Engineer: The target is a peptidase A2 domain-containing protein from the Patescibacteria group: MQHNTYPYFHLQENIYKPWIEVRLGSPLTHKVLPHPVVALIDSGADVCFCSDALASYLGVASTKKNVKKEKFTAANNQIFTAYKINLRLYACGREYICPFFICSELPHETPIILGQKGFFTNHKILFDFPNKLMEIDTL

The starting nanobody, numbered sequentially like the target, is: DVQLVESGGGLVQPGGSLRLSCAASESLFEFYIYAWYRQGPGEQRELVAVIVSERLRNYADSVKGRFTISRDNAKNMVYLLMSNLRPEDTAVYYCNRHDRKPWGQGTQVTVSS

The two are predicted to dock like this:
Amino acid sequence: MQHNTYPYFHLQENIYKPWIEVRLGSPLTHKVLPHPVVALIDSGADVCFCSDALASYLGVASTKKNVKKEKFTAANNQIFTAYKINLRLYACGREYICPFFICSELPHETPIILGQKGFFTNHKILFDFPNKLMEIDTL
Amino acid sequence: DVQLVESGGGLVQPGGSLRLSCAASESLFEFYIYAWYRQGPGEQRELVAVIVSERLRNYADSVKGRFTISRDNAKNMVYLLMSNLRPEDTAVYYCNRHDRKPWGQGTQVTVSS
């Protein structure tokens, strides 16, 4: 069990986001992102999402026809599709295999969303916005 | 590692304009957050503008309405268009992957009559 404290991501002045820097890799291709990328910690997302451009860099693009696509509804009621793949998530001082849904129409500024299944199932998170800190315990 | 190279600084009169450029040498440029910072003589470095995406840009209050941050993902370039320049804008300007070491050499902007 590991406890870590992360500051909210300070964009500018009074703008703070619940974003952490992570890396992704593929256990299939053994490719890993060369640098950390920001990810949204989103308790309102049922699953983790990743942009298809990052997946393509990792060599796990959706062009393989034997993957099943699923439909999702964004906050603006727009329906988009994604497919599930397991990625290696490097976050919070460790690495593990995490299911991600890959989509081209991710409706957020961050290319990675860390949701309930995959991230919150493995972490206990305290959001302390008054102090601009997040405390994350790995389970 | 990433190397960021700032250019476009110079001497300009009050009220004038300059466009700063930042060349980034990296894959996946479009997924990284970039920012411009500045540091005046004897001062601490301060955040001037940040660009997360075309939908999310933010500015220090002192430059709102006068400066515009932008990016060109095809060329791996970040820009800062500075308009209506004032003497207090005189500083060394740095492009950075949002407060990440190492810092570049920067580019000097001097606003003087």

Analyst: All structures and binding verdicts here come from computation rather than experiment.

Engineer: One mutant has proline in place of Ser27, alanine in place of Ile33, glutamine in place of Ser53 and isoleucine in place of Leu56. Ile33 packs against target Phe9, Trp19 and Val38, and Leu56 against Glu109. Ser27 grazes target Pro34 and Tyr57, and Ser53 grazes Glu109. How does it fare?

Analyst: It scores far below the starting design, which remains the template. No reliable pose emerges. Alanine may leave a hydrophobic patch uncovered, but the four mutations cannot be separated.

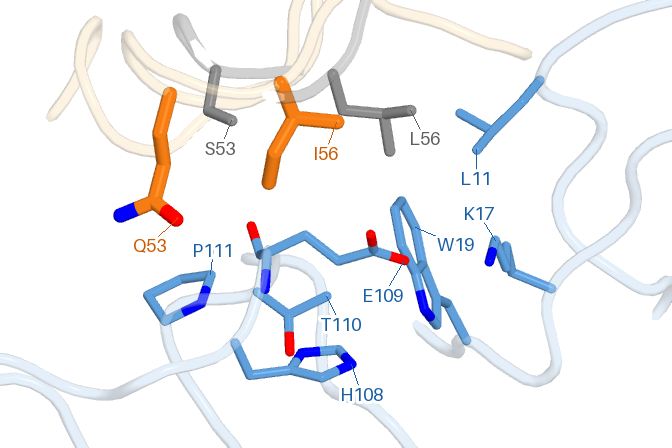
Isoleucine in place of Leu56 and glutamine in place of Ser53 near target Leu11, Trp19 and Glu109, with old side chains gray, new ones orange and target residues blue. Dashes in these pictures mark polar contacts in a single prediction; some don't hold up in repeat predictions, and the text doesn't count them.

Engineer: What about alanine in place of Val52, glycine in place of Glu54, tyrosine in place of His98 and aspartate in place of Arg100? Val52 contacts target Leu11, Trp19 and Glu109, while Glu54 has no steady partner. His98 touches target Phe9 and hydrogen-bonds to the backbone of His10 and Leu11. Arg100 forms a salt bridge with target Glu21.

Analyst: This is less likely to bind, by the model, and its pose is uncertain. Tyrosine may not fit where histidine does, or target Glu21 may repel aspartate.

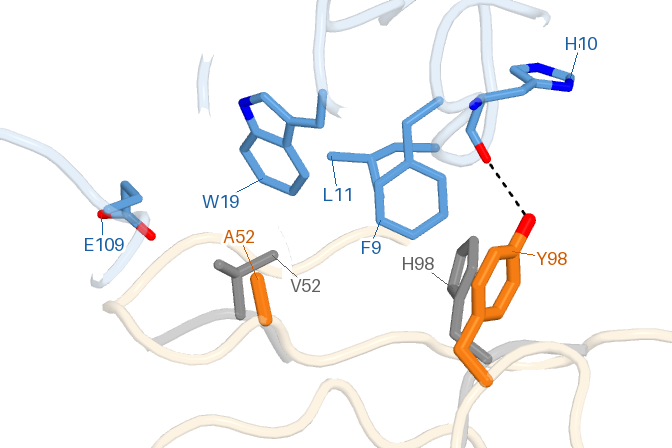
Tyrosine in place of His98 and alanine in place of Val52, with target Phe9, His10, Leu11 and Trp19.

Engineer: Try methionine in place of Leu28, alanine in place of Phe31 and lysine in place of Arg97. On the target, Leu28 meets Pro34, Leu54 and Tyr57, Phe31 meets Ala53, Leu54 and Pro111, and Arg97 meets His35.

Analyst: That scores below the template. Met28 keeps leucine's partners and adds target Leu33, but Ala31 reaches only Leu54, and Lys97 just brushes His35. Losing the ring's hydrophobic coverage probably contributes.

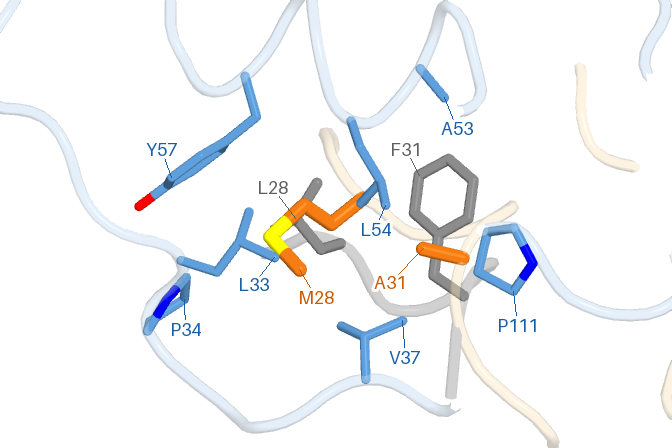
Methionine in place of Leu28 and alanine in place of Phe31, with target Pro34, Leu54, Tyr57 and Pro111.

Engineer: Suppose lysine in place of Arg97 comes with histidine in place of Phe31, tryptophan in place of Tyr32 and aspartate in place of Val50. Tyr32 lies against target His35 and Val37, and Val50 against Leu11 and Gln12.

Analyst: The mutant scores far below the template and cannot be placed confidently. Burying aspartate's charge beside a leucine could be costly, as could a more polar ring at 31.

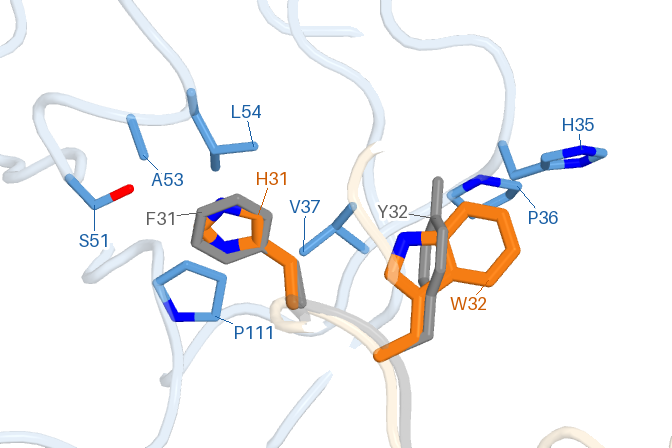
Histidine in place of Phe31 and tryptophan in place of Tyr32, laid onto the template's pose near target His35, Val37 and Leu54.

Engineer: And glycine in place of Arg55, histidine in place of Arg57 and serine in place of Arg100? Arg55 skims target His108 and Glu109, Arg57 has no stable contact, and Arg100 makes that salt bridge.

Analyst: It scores above the template and replaces it. The pose shifts: Gly55 and His57 hydrogen-bond through their backbones to target Gln12, and binder Asn58 bonds to the backbone of target His10. Ser100 has no steady partner. Closer backbone pairing along CDR2 plausibly outweighs the lost bridge.

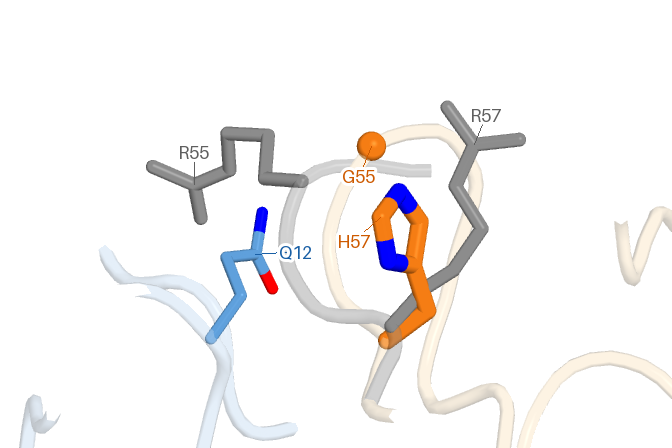
Histidine in place of Arg57 and glycine in place of Arg55 beside target Gln12, with the old binder laid onto the new pose.

Engineer: Now take leucine in place of Tyr32 and serine in place of Asn58. Tyr32 still covers target His35 and Val37, and Asn58 touches Leu11 besides bonding to His10.

Analyst: By the model, binding is less likely. Leu32 misses target Val37, Ser58 bonds to the backbone of Leu11 instead, and two backbone bonds to Gln12 disappear. Both smaller side chains may loosen the fit.

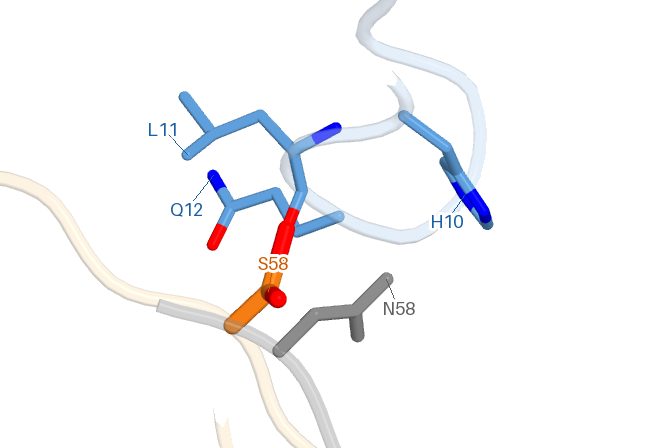
Serine in place of Asn58, with target His10, Leu11 and Gln12.

Engineer: How about glycine in place of Ser53 and glutamate in place of Ser100? Neither serine has a steady target contact.

Analyst: The pair scores above the template and is carried forward. Glu100 hydrogen-bonds to target His35. Gly53 only grazes target His108 and Glu109, but binder Glu54 now bonds to His108. Glutamate's reach and glycine's flexibility may both help.

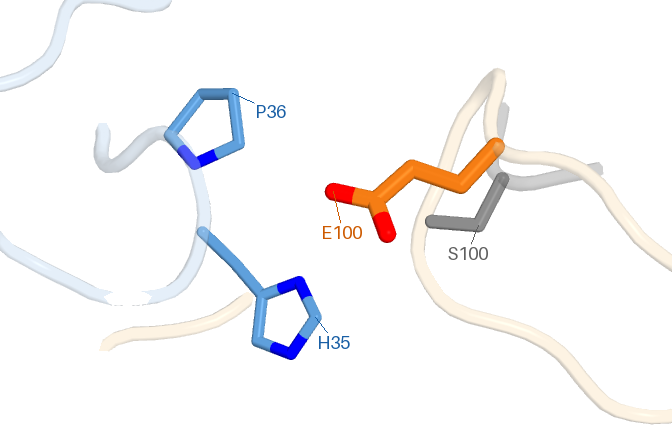
Glutamate in place of Ser100, with target His35 and Pro36.

Engineer: Consider leucine in place of Ile33 and aspartate in place of Leu56. Ile33 sits against target Phe9 and Val38, and Leu56 against Leu11 and Glu109.

Analyst: This mutant is much less likely to bind, by the model. Leu33 keeps both partners and adds target Glu21. Asp56 brings negative charge near target Glu109, and binder Glu54 loses its bond to His108. Repulsion may unsettle this already acidic loop.

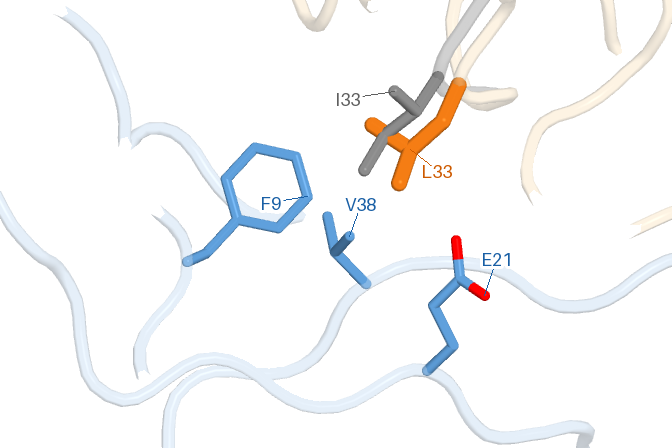
Leucine in place of Ile33, with target Phe9, Glu21 and Val38.

Engineer: Another has tyrosine in place of Leu28, methionine in place of Val50, leucine in place of Tyr59 and leucine in place of His98. Leu28 contacts target Leu54 and Tyr57, Val50 touches Phe9, and His98 now hydrogen-bonds to Glu21. Tyr59 has no steady partner.

Analyst: It scores far below the template, without a dependable pose. Leucine cannot supply histidine's hydrogen bond, and the larger residues at 28 and 50 may crowd the interface.

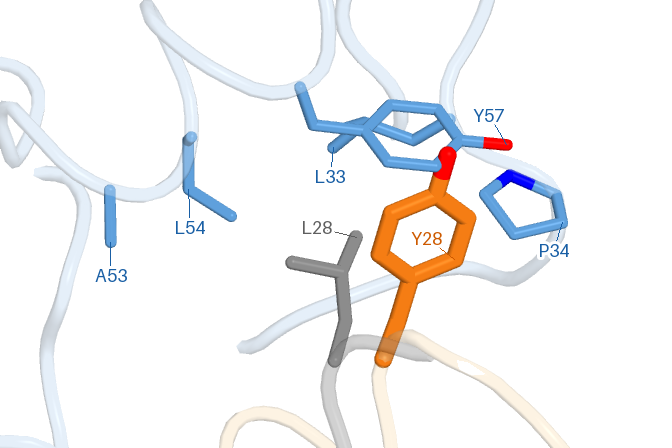
Tyrosine in place of Leu28, laid onto the template's pose near target Pro34, Leu54 and Tyr57.

Engineer: What happens with tyrosine in place of Ser27 and phenylalanine in place of Asn58? Ser27 skims target Tyr57, while Asn58 bonds to the backbone of target His10 and packs against His10 and Leu11.

Analyst: Binding becomes far less likely, by the model, and the pose is unresolved. Phenylalanine's bulk and lack of a polar group probably suit that strand edge poorly, though Tyr27 could also contribute.

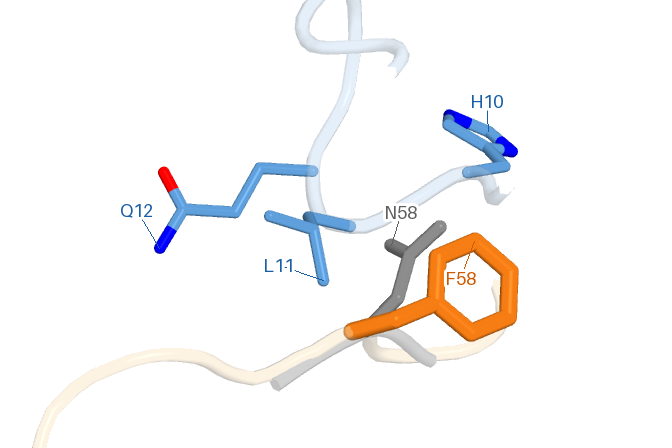
Phenylalanine in place of Asn58, with target His10, Leu11 and Gln12.

Engineer: Take threonine in place of Tyr32, leucine in place of Val52 and threonine in place of Arg97. On the target, Tyr32 covers His35 and Val37, Val52 meets Phe9, Trp19 and Glu109, and Arg97 packs against and bonds to His35.

Analyst: The mutant scores far below the template, with no trustworthy pose. Shortening two partners of target His35 may weaken that site, and Leu52 may be too large.

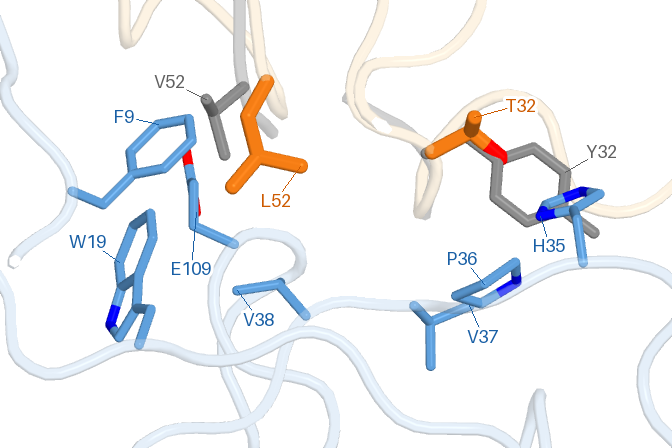
Leucine in place of Val52 and threonine in place of Tyr32, with target Phe9, Trp19, His35 and Val37.

Engineer: What if threonine in place of Arg97 comes with histidine in place of Glu30, which rests against target His108?

Analyst: That also scores far below the template. Both new residues keep their predecessors' contacts, although binder Glu100 loses its bond to target His35. The contacts do not fully explain so large a drop.

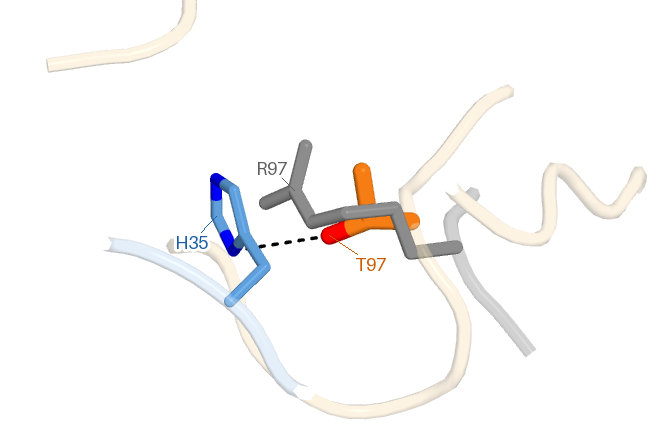
Threonine in place of Arg97, with target His35.

Engineer: Next come methionine in place of Tyr34, alanine in place of Val52, glycine in place of Glu54 and threonine in place of Tyr59. Neither tyrosine steadily touches the target. Val52 contacts target Phe9, Trp19 and Glu109, and Glu54 bonds to His108.

Analyst: This is more likely to bind, by the model, and becomes the template. Met34 and Thr59 make no steady contact. Ala52 keeps target Trp19, which binder Leu56 now also reaches, and Gly54's backbone bonds to target Glu109. A smaller, less acidic loop may settle closer. Ala52 and Gly54 earlier appeared in a mutant that scored below its template, so the accompanying residues seem to matter.

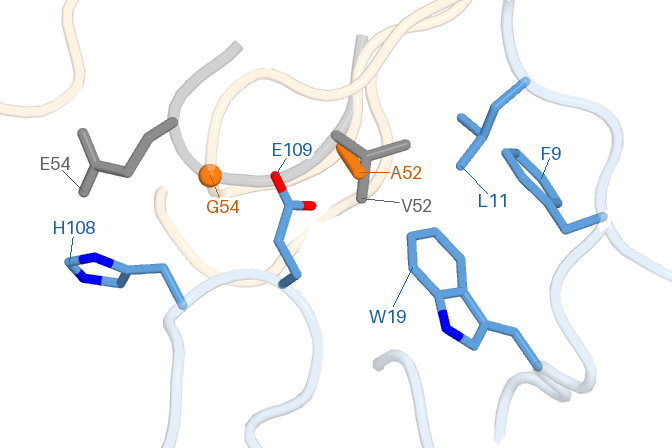
Alanine in place of Val52 and glycine in place of Glu54, with target Trp19, His108 and Glu109.

Engineer: And glutamine in place of Leu28 with glutamate in place of Tyr32? Leu28 lies against target Leu54 and Tyr57, and Tyr32 against His35 and Val37.

Analyst: They score far below the template. Gln28 moves to target Leu33 and Pro34 and bonds to the backbone of His35, while Glu32 loses Val37. The new bond apparently cannot repay the lost hydrophobic packing.

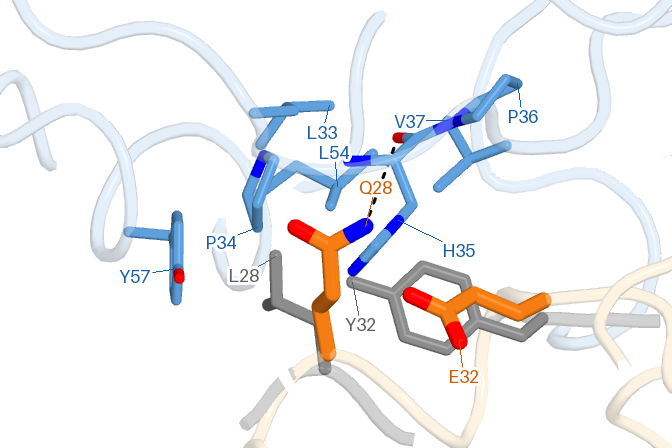
Glutamine in place of Leu28 and glutamate in place of Tyr32, with target Pro34, His35, Val37 and Leu54.

Engineer: Return to leucine in place of Ile33 and aspartate in place of Leu56. Ile33 still touches target Phe9 and Val38. Leu56 now contacts target Leu11, Trp19 and Glu109, with a backbone bond to Glu109.

Analyst: This time the score is about level, and the template stays. Leu33 again adds target Glu21. Asp56 loses Trp19 and sits near Glu109's like charge, but keeps the backbone bond. Perhaps the loop tolerates aspartate now that binder Glu54 is gone.

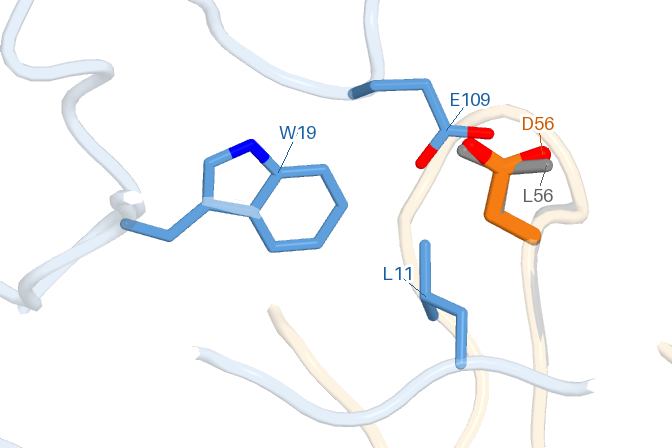
Aspartate in place of Leu56, with target Leu11, Trp19 and Glu109.

Engineer: What about phenylalanine in place of Tyr32, leucine in place of Gly55, glutamate in place of Leu56 and leucine in place of Asn58? Tyr32 covers target His35 and Val37, the backbones of Gly55 and Leu56 bond to Glu109, and Asn58 bonds to His10.

Analyst: It scores far below the template. Phe32 keeps both partners, but those three hydrogen bonds vanish, as do binder His57's bonds to target Gln12. Glu56 also sits near target Glu109. Disruption of CDR2's bonding is the likely cause.

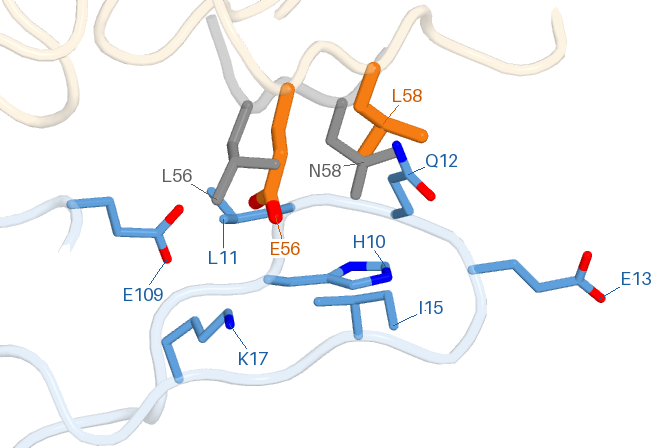
Glutamate in place of Leu56 and leucine in place of Asn58, with target His10, Leu11, Gln12 and Glu109.

Engineer: Which design is best overall?

Analyst: The current template, which scores far above the start and has a confidently predicted interface. It carries Met34, Ala52, Gly53, Gly54, Gly55, His57, Thr59 and Glu100: DVQLVESGGGLVQPGGSLRLSCAASESLFEFYIMAWYRQGPGEQRELVAVIAGGGLHNTADSVKGRFTISRDNAKNMVYLLMSNLRPEDTAVYYCNRHDEKPWGQGTQVTVSS

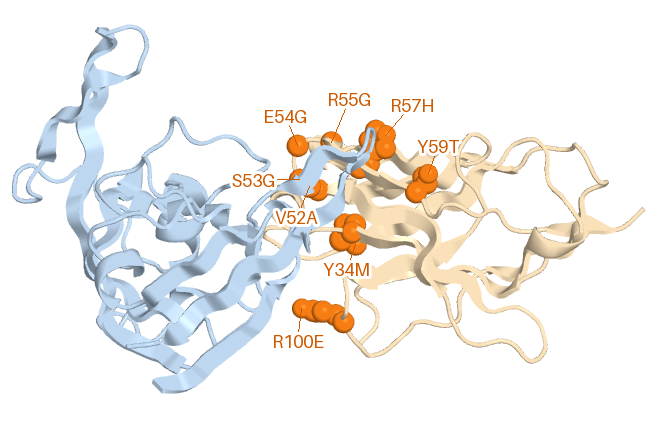
The final complex, with the target pale blue, the binder pale orange and side chains that differ from the start as orange spheres.

Engineer: What does this target want from a binder?

Analyst: The predictions favor hydrophobic packing from CDR1: Leu28 against target Leu54 and Tyr57, aromatic rings at 31 and 32 around target Leu54, Pro111, His35 and Val37, and a branched side chain at 33 against target Phe9 and Val38.

In CDR2, they favor small residues at 52 to 55, with backbone bonds to target Glu109, and leucine at 56 against target Leu11 and Trp19. His57 and Asn58 hydrogen-bond to target Gln12 and His10. In CDR3, they favor polar partners: Arg97 and Glu100 for target His35, and His98 for target Glu21.

Because mutations came in groups, individual preferences remain inferences. The predictions argue against small or polar replacements in CDR1's hydrophobic patch, replacing Arg97, hydrophobic residues at 58, and clustering negative charge near target Glu109.